Antibody Fv variants against a bacterial DUF4286 protein

The target was a bacterial DUF4286 domain-containing protein, or possibly one domain of it.

Target sequence: MTAYLIVKSDTSNVNKKEFDDWYQTEHLIEAQEAFRSFSTKRGWIKDTKFHVAIYKFKNISDAEKAISSKNLEILIQKFDLKWDYKVKRTRELLDLAQEI

Starting Fv: VH: EVQLLESGGGLVQPGGSLRLSCAASGFTVNDYAMSWVRQAPGKGLEWVSSINSKSGTTYYADSVKGRFTISRDNSKNTLYLQMNSLRAEDTAVYYCARFLDLRKGVPNNRPVWGQGTTVTVSS VL: QAVLTQPASLSASPGASASLTCTLRSGTSVEPIPIYWYQQKPGSPPQYLLRYKFEEDKQQGSGVPSRFSGSKDASANAGILLISGLQSEDEADYYCMIRQLGLSVFGGGTKLTVL

Folding the sequences together gives this model.
Amino acid sequence: MTAYLIVKSDTSNVNKKEFDDWYQTEHLIEAQEAFRSFSTKRGWIKDTKFHVAIYKFKNISDAEKAISSKNLEILIQKFDLKWDYKVKRTRELLDLAQEI
Amino acid sequence: EVQLLESGGGLVQPGGSLRLSCAASGFTVNDYAMSWVRQAPGKGLEWVSSINSKSGTTYYADSVKGRFTISRDNSKNTLYLQMNSLRAEDTAVYYCARFLDLRKGVPNNRPVWGQGTTVTVSS
Amino acid sequence: QAVLTQPASLSASPGASASLTCTLRSGTSVEPIPIYWYQQKPGSPPQYLLRYKFEEDKQQGSGVPSRFSGSKDASANAGILLISGLQSEDEADYYCMIRQLGLSVFGGGTKLTVL
């Protein structure tokens, strides 16, 4: 069954517009390439400084490989250095149970 | 009309330097990722370097890393490739290119290639 | 092992179809990766043909005839450029390309001959 990696970023301590521009022009594409996701989308939780990126995978096994990959380690290092470790993230795997 | 025009190619000795230019018209170079691709005589295409839109993050093929520098001058709407420590294997036609952008909603999202400029590295 | 492998040459008759393959090295699945295709004629720069990831996520280059199409063969771990109704002007070199972490990689190219 289709699975998702959900990455939530707290941008409270950085410039939101700068973060948005960087994600739009550089990071989302590189992350999609690193994870080899089937599709990728991102957005903002309404009226907050929380940014959410959502990566689609064929199944949960592929999503698990992506979060344990060397490519993710590279992305984390680049991310944290870019934002001076000021952006906290959570990563969650969603194993899709139903779609209508 | 969107166009790319390369210049600055020529004959140079091994160990020498050369700077290639790529003048863009019909679009703002800073708004798009830009690339250099080369083709040695009788050979295939080899990606050389890219620079991201706005952020200016740069990427290099292993074969040129440390010797070549991609940059742009937004006031002149021009992309550059500074090539140092040139070797015989750098002999090629060098193309300036704008690849298809993967971002949705990018206006005028069409690939563009220049006609190329020839670099010959020979004694 | 090269990242992308293309056969050096392929021949086909006018009016027939040609199937050009672009095989990813083992350890990298073709399924989630967009494959870009370019055509190059002697003395000219490459021209973009199309991008194929899957049927819901593909893009045809401007002015590229619909007889050019993309697909994938997952069992062979390959992207495929299909050219149907071959014409003499389709004789050219064909390159595939992929991107990874900001880097771009071209295949070695296939010379298509229309006989």

The binding site was mostly helical, spanning exposed residues from Q24 to A34 together with N71, I74, L75 and K78. It extended onto loop residues R36, S37 and K58 and strand residues F38 and S39. Target residues carry no prefix here. Antibody residues are marked H: for the heavy chain or L: for the light chain, and are numbered sequentially along each chain. All structures and binding outcomes were computed predictions, and none was measured experimentally.

In the starting model, CDR-H2 faced the acidic E26 and E30, and CDR-H3 lay against Q24 and I29. CDR-L1 and CDR-L2 gathered around R36 and F38, while CDR-L3 met E33 and A34. Each trial was built on and compared with the parent sequence, meaning the best design up to that point.

Trial 1. H:S53K and L:E31R were made together. H:S53 in CDR-H2 had only grazed T25, while L:E31 in CDR-L1 had formed a salt bridge with K58. The predicted effect of the pair was weaker binding, and the parent sequence was kept. The variant could not be placed reliably on the target. Reversing the charge beside K58 plausibly turned attraction into repulsion, but the two replacements were not separated, so either could have been responsible.

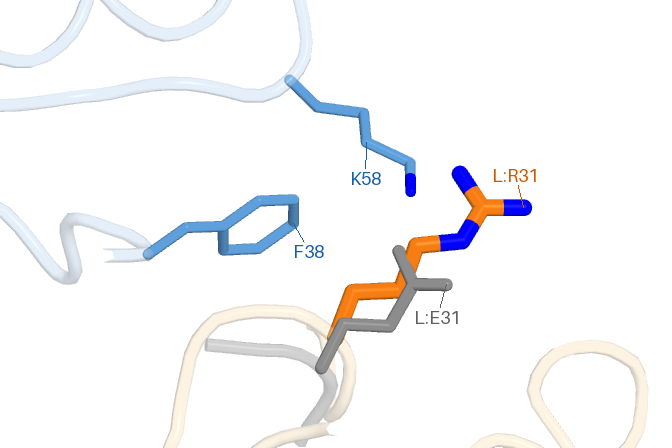
L:E31R with target F38 and K58, showing the old side chain in gray, the new one in orange and the target residues in blue. In every panel, a dashed line is a polar contact in that particular model; a bond that most other predictions lack is treated as absent in the text.

Trial 2. H:Y59F removed the hydroxyl from a CDR-H2 tyrosine that had hydrogen-bonded to E30 and rested against it. In this variant, the modelled interaction with the target was weakened, and the replacement was dropped. No dependable structure of the complex emerged. Phenylalanine keeps the ring but cannot donate a side-chain hydrogen bond, which suggested that the bond to the E30 carboxylate mattered.

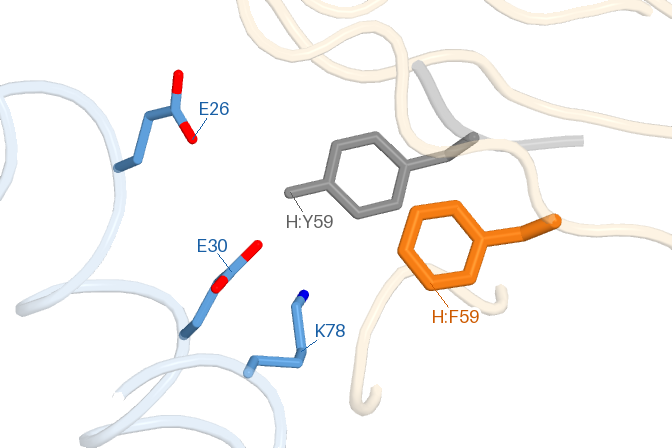
H:Y59F with target E26, E30 and K78.

Trial 3. H:S53P was combined with L:T28D. H:S53 had made marginal contact with T25, and L:T28 in CDR-L1 had lain against R36 and hydrogen-bonded to it. With both in place, predicted binding rose, and the variant became the parent sequence. H:P53 now packed against T25 and L:D28 formed a salt bridge with R36, although the bridge from L:R99 to E33 disappeared. A carboxylate complements arginine's positive charge, and proline offers a nonpolar ring while restricting loop motion. Either replacement, or both, could have supplied the gain.

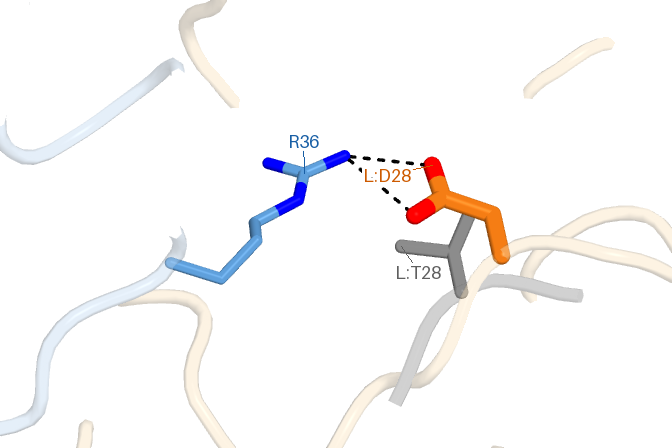
L:T28D with target R36.

Trial 4. L:K53Q replaced a CDR-L2 lysine that had hydrogen-bonded to the backbone of S37 and F38 and lain along F38. Given this replacement, the variant was expected to roughly equal the parent sequence in binding, and it was not carried forward. The glutamine only brushed Q32 and F38. Elsewhere, H:N52 gained a hydrogen bond to E30 and L:R99 regained its salt bridge with E33, which may have offset the lost lysine contacts.

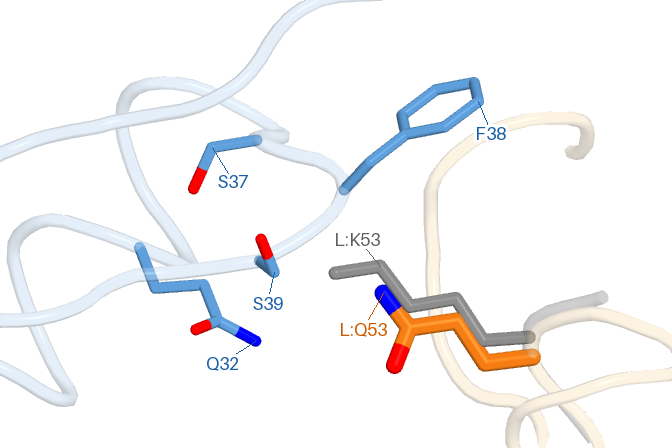
L:K53Q with target Q32, S37, F38 and S39.

Trial 5. L:K53M exchanged the same lysine, with its bonds to the S37 and F38 backbone, for a nonpolar side chain of similar length. Relative to the parent sequence, this made the computed interaction neither clearly stronger nor weaker, so lysine stayed. Methionine preserved the packing against F38 without the hydrogen bonds. Together with trial 4, this suggested that lysine's polar contacts brought little net benefit, perhaps because its charged tip had to shed water to make them.

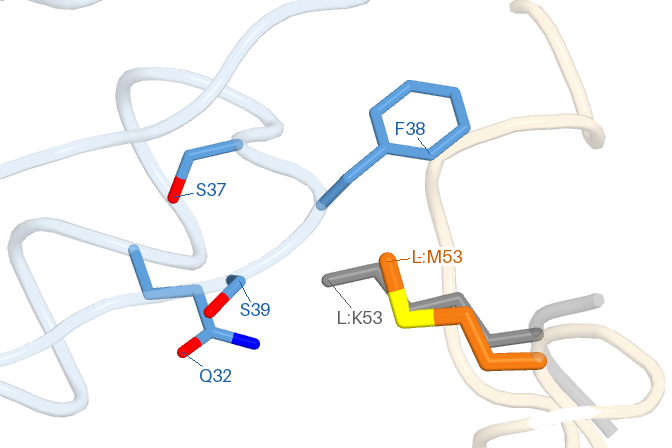
L:K53M with target Q32, S37, F38 and S39.

Trial 6. L:I33Y put an aromatic ring in CDR-L1, where isoleucine had packed against R36. The predicted effect was much weaker binding, and the replacement was discarded. The bound arrangement was too uncertain to read new contacts from it. One plausible explanation was that tyrosine was too large for the space beside R36, where L:D28 and L:P32 also sat.

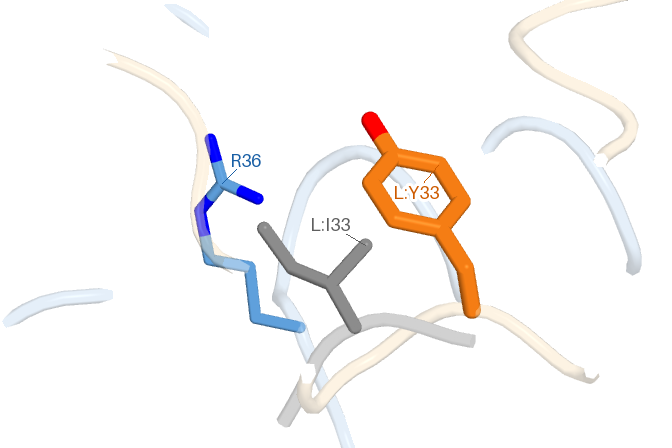
L:I33Y with target R36.

Trial 7. L:I33W replaced the same isoleucine next to R36 with tryptophan. In this variant, the modelled interaction was greatly weakened, and the parent sequence stood. Again there was no trustworthy pose. Aromatic rings often stack well on arginine, but they need room and a suitable angle, and the two aromatic variants suggested that this position could not accommodate them.

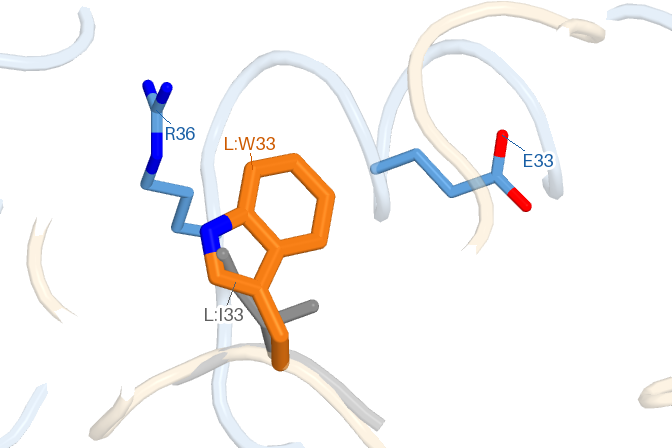
L:I33W with target E33 and R36.

Trial 8. H:Y59F was repeated, now in a background carrying H:S53P and L:T28D. The tyrosine had still been resting on E30 and hydrogen-bonding to it. With phenylalanine in place, predicted binding fell sharply, and tyrosine was retained. The complex could not be modelled with confidence. A loss in two backgrounds supported the inference that the hydroxyl was important and that the ring alone was insufficient.

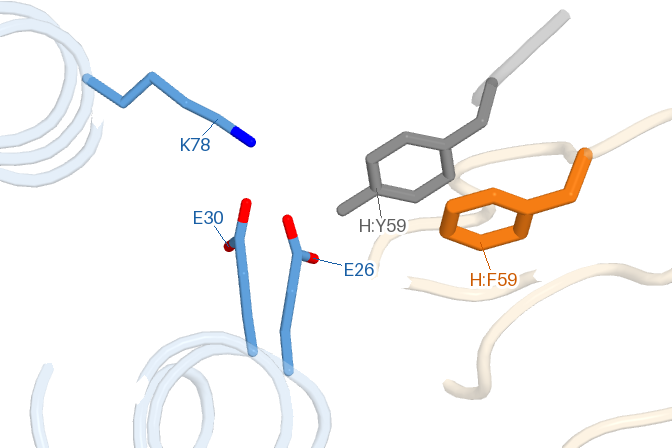
H:Y59F in the trial 8 variant, with target E26, E30 and K78.

Trial 9. L:L101R altered a CDR-L3 leucine whose backbone had hydrogen-bonded to E33 and whose side chain had nestled against A34, N71 and I74. Given this replacement, the variant was expected to fall far short of the parent sequence in binding, and it was set aside. Its position on the target was unresolved. Arginine probably suited this largely nonpolar patch poorly, since burying a long, charged side chain is costly even with acidic residues nearby.

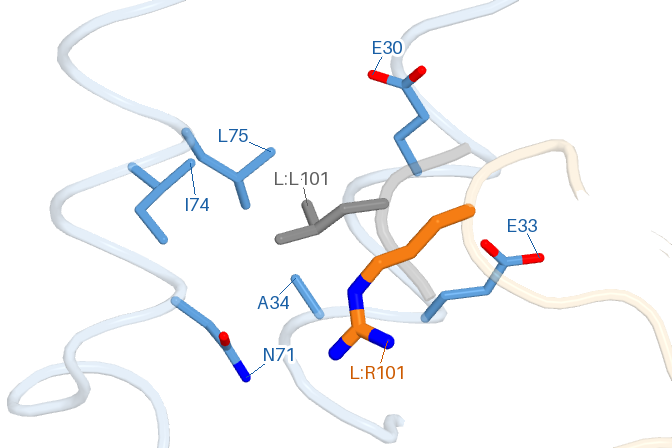
L:L101R with target E30, E33, A34, N71, I74 and L75.

Trial 10. L:K53R changed the CDR-L2 lysine that had contacted F38 and bonded to the backbone of S37 and F38. Relative to the parent sequence, it made the predicted interaction stronger, and it was carried forward. Arginine kept the backbone hydrogen bonds and the F38 packing, and added a hydrogen bond to Q32. Its broad guanidinium group apparently could engage Q32 and the backbone at once, which lysine, glutamine and methionine had not done.

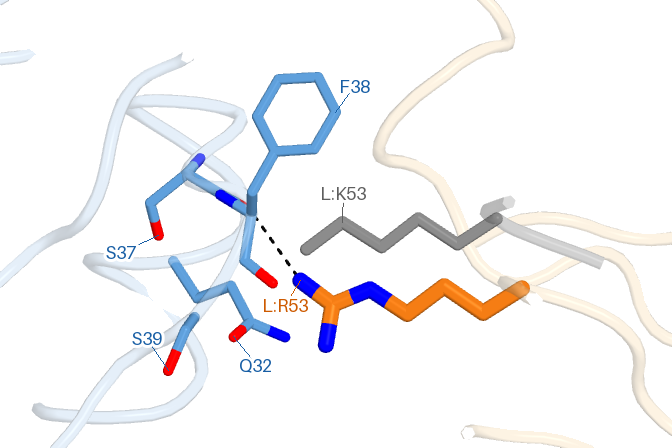
L:K53R with target Q32, S37, F38 and S39.

Trial 11. L:Q100L replaced a CDR-L3 glutamine that had hydrogen-bonded to R36 and to the backbone of E33. The computed effect was weaker binding, so glutamine stayed. Leucine made only glancing contact with E33 and R36. Its neighbour L:R99 gained a salt bridge with E33 but lost its backbone hydrogen bond to R36. Removing the amide likely disturbed a polar network that a hydrocarbon side chain could not maintain.

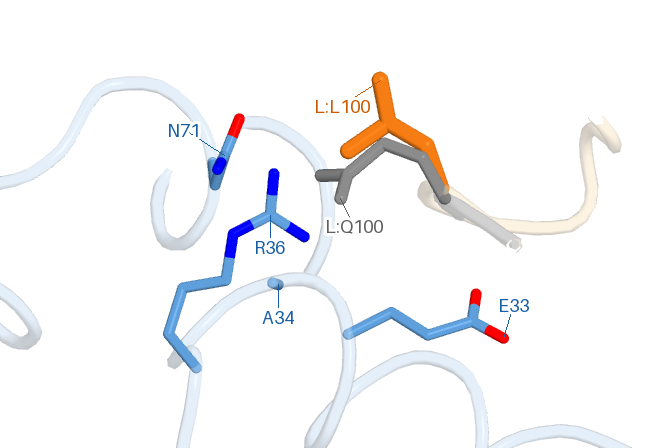
L:Q100L with target E33, A34, R36 and N71.

Trial 12. H:Y59V put a short, branched side chain in place of the tyrosine that had packed against and bonded to E30. In this variant, the predicted interaction was weakened, and the parent sequence was unchanged. Valine made no persistent contact with the target. L:Q100 also lost its hydrogen bond to R36, while L:R99 gained the E33 salt bridge. Like phenylalanine, valine lacks a donor for E30, which probably contributed to the loss.

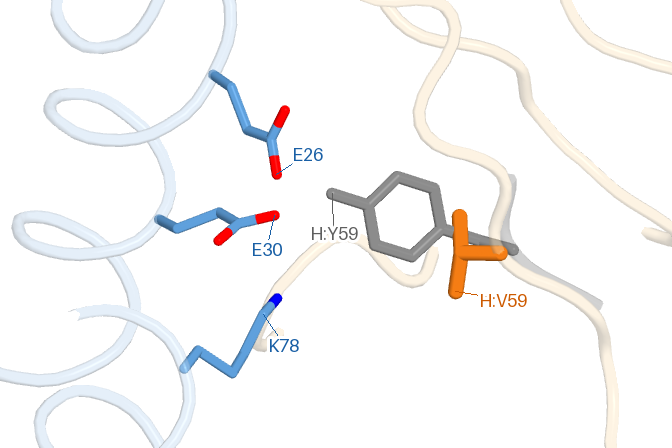
H:Y59V with target E26, E30 and K78.

Trial 13. H:T57S and H:R103L were introduced together. H:T57 in CDR-H2 had packed against E26 and hydrogen-bonded to it, and H:R103 in CDR-H3 had leaned on Q24 and I29. With both in place, predicted binding stayed about level, and neither was kept. Serine preserved the hydrogen bond to E26, leucine settled against T25, and L:R99 formed its salt bridge with E33. Both positions seemed tolerant, although opposing effects could have cancelled.

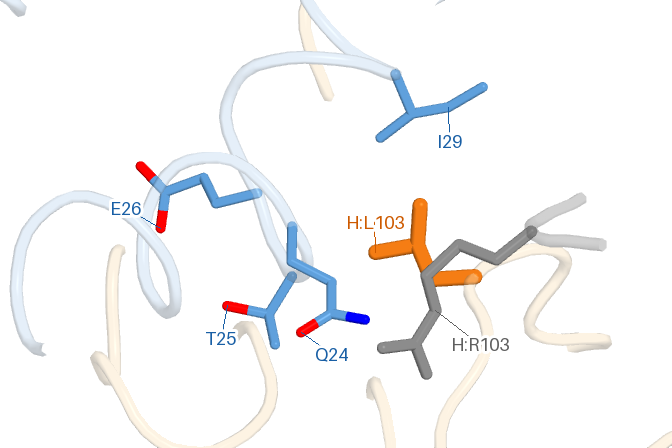
H:R103L with target Q24, T25, E26 and I29.

Trial 14. L:I33T exchanged the CDR-L1 isoleucine lying against R36 for a smaller, polar residue. Given this replacement, the variant was expected to surpass the parent sequence in binding, and it became the new parent sequence. Threonine kept the packing and added a hydrogen bond to R36. Meanwhile, L:Q100 lost its own bond to R36, and L:R99 gained the E33 salt bridge. Threonine is branched like isoleucine, so it likely supplied a polar partner without the crowding suspected for tyrosine and tryptophan.

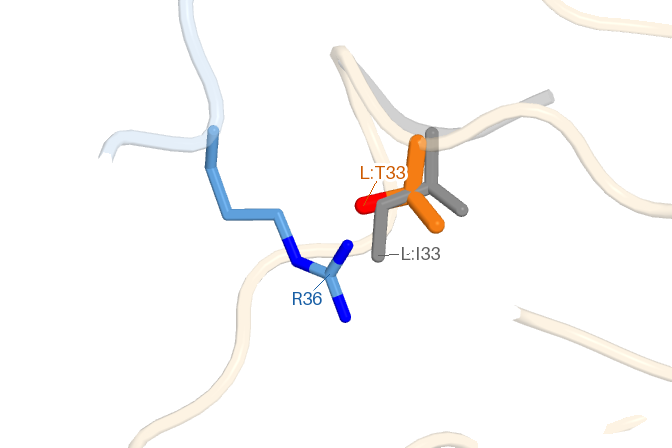
L:I33T with target R36.

Trial 15. H:N52D placed a negative charge in CDR-H2, where asparagine had hydrogen-bonded to E26. Relative to the parent sequence, it made the modelled interaction weaker, and it was not adopted. Aspartate formed a salt bridge with K78 but sat close to the like-charged E30. H:S55 and H:T57 lost their hydrogen bonds to E26, and H:T57 lost its packing there too. New contacts included a hydrogen bond from H:Y59 to K78, packing of H:R103 against E26, and a bond between the backbones of H:K104 and T25. Repulsion from the acidic helix face probably shifted CDR-H2 and outweighed these gains.

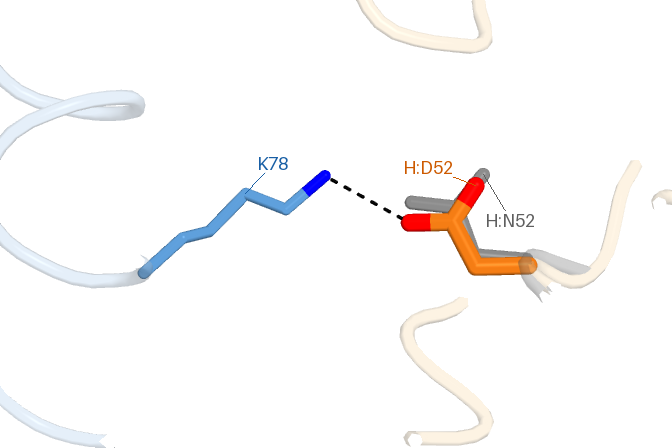
H:N52D with target K78, with the old binder superimposed on the new pose.

Trial 16. H:A33K lengthened a CDR-H1 residue that had made no lasting contact with the target. The predicted effect was stronger binding, and the replacement was kept. Lysine made no stable target contact either, but H:N52 gained packing against E26 and a hydrogen bond to E30, and H:Y59 gained a hydrogen bond to K78. Direct contacts therefore did not explain the result. The lysine may have attracted the acidic helix from a distance or adjusted the neighbouring CDR-H2.

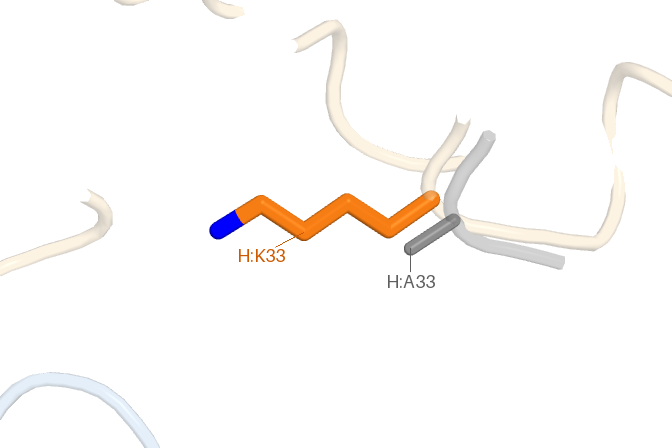
H:A33K, with no target residue near enough to be drawn.

The best design overall was the trial 16 variant, which carried H:A33K, H:S53P, L:T28D, L:I33T and L:K53R. It was predicted to bind far better than the starting Fv, and its interface was modelled with confidence.

Final Fv: VH: EVQLLESGGGLVQPGGSLRLSCAASGFTVNDYKMSWVRQAPGKGLEWVSSINPKSGTTYYADSVKGRFTISRDNSKNTLYLQMNSLRAEDTAVYYCARFLDLRKGVPNNRPVWGQGTTVTVSS VL: QAVLTQPASLSASPGASASLTCTLRSGDSVEPTPIYWYQQKPGSPPQYLLRYRFEEDKQQGSGVPSRFSGSKDASANAGILLISGLQSEDEADYYCMIRQLGLSVFGGGTKLTVL

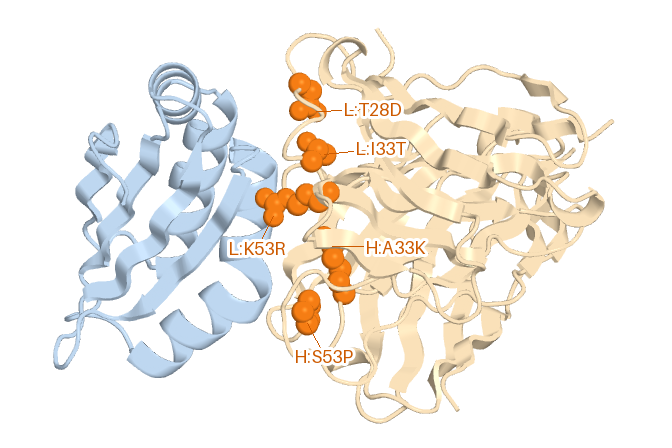
The whole final complex, with the target in pale blue, the binder in pale orange and the side chains that differ from the start as orange spheres.

At E26 and E30, the predictions favored neutral hydrogen-bond donors: the amide of H:N52 and the hydroxyls of H:S55, H:T57 and H:Y59. They also favored lysine at H:33, set back from direct contact. H:L102 and H:R103 covered I29, though leucine at H:103 was tolerated alongside serine at H:57.

Around R36, the predictions favored a small hydroxyl-bearing residue at L:33. Aspartate at L:28 also paired with R36, but its benefit was seen only together with proline at H:53. Arginine was preferred at L:53, where it reached Q32 and the S37 and F38 backbone. In CDR-L3, the preferences were a polar amide at L:100 and a nonpolar leucine at L:101 against A34, N71, I74 and L75. L:P32 and L:F54 covered F38 and L:E31 paired with K58, although none of these was varied alone.

The predictions disfavored removing the H:Y59 hydroxyl, placing an acid at H:52, putting large aromatics at L:33, making L:100 nonpolar and putting arginine at L:101. They also disfavored the combination of positive charges at H:53 and L:31. The salt bridge from L:R99 to E33 came and went without tracking predicted binding, so its presence alone was a poor guide to a better design.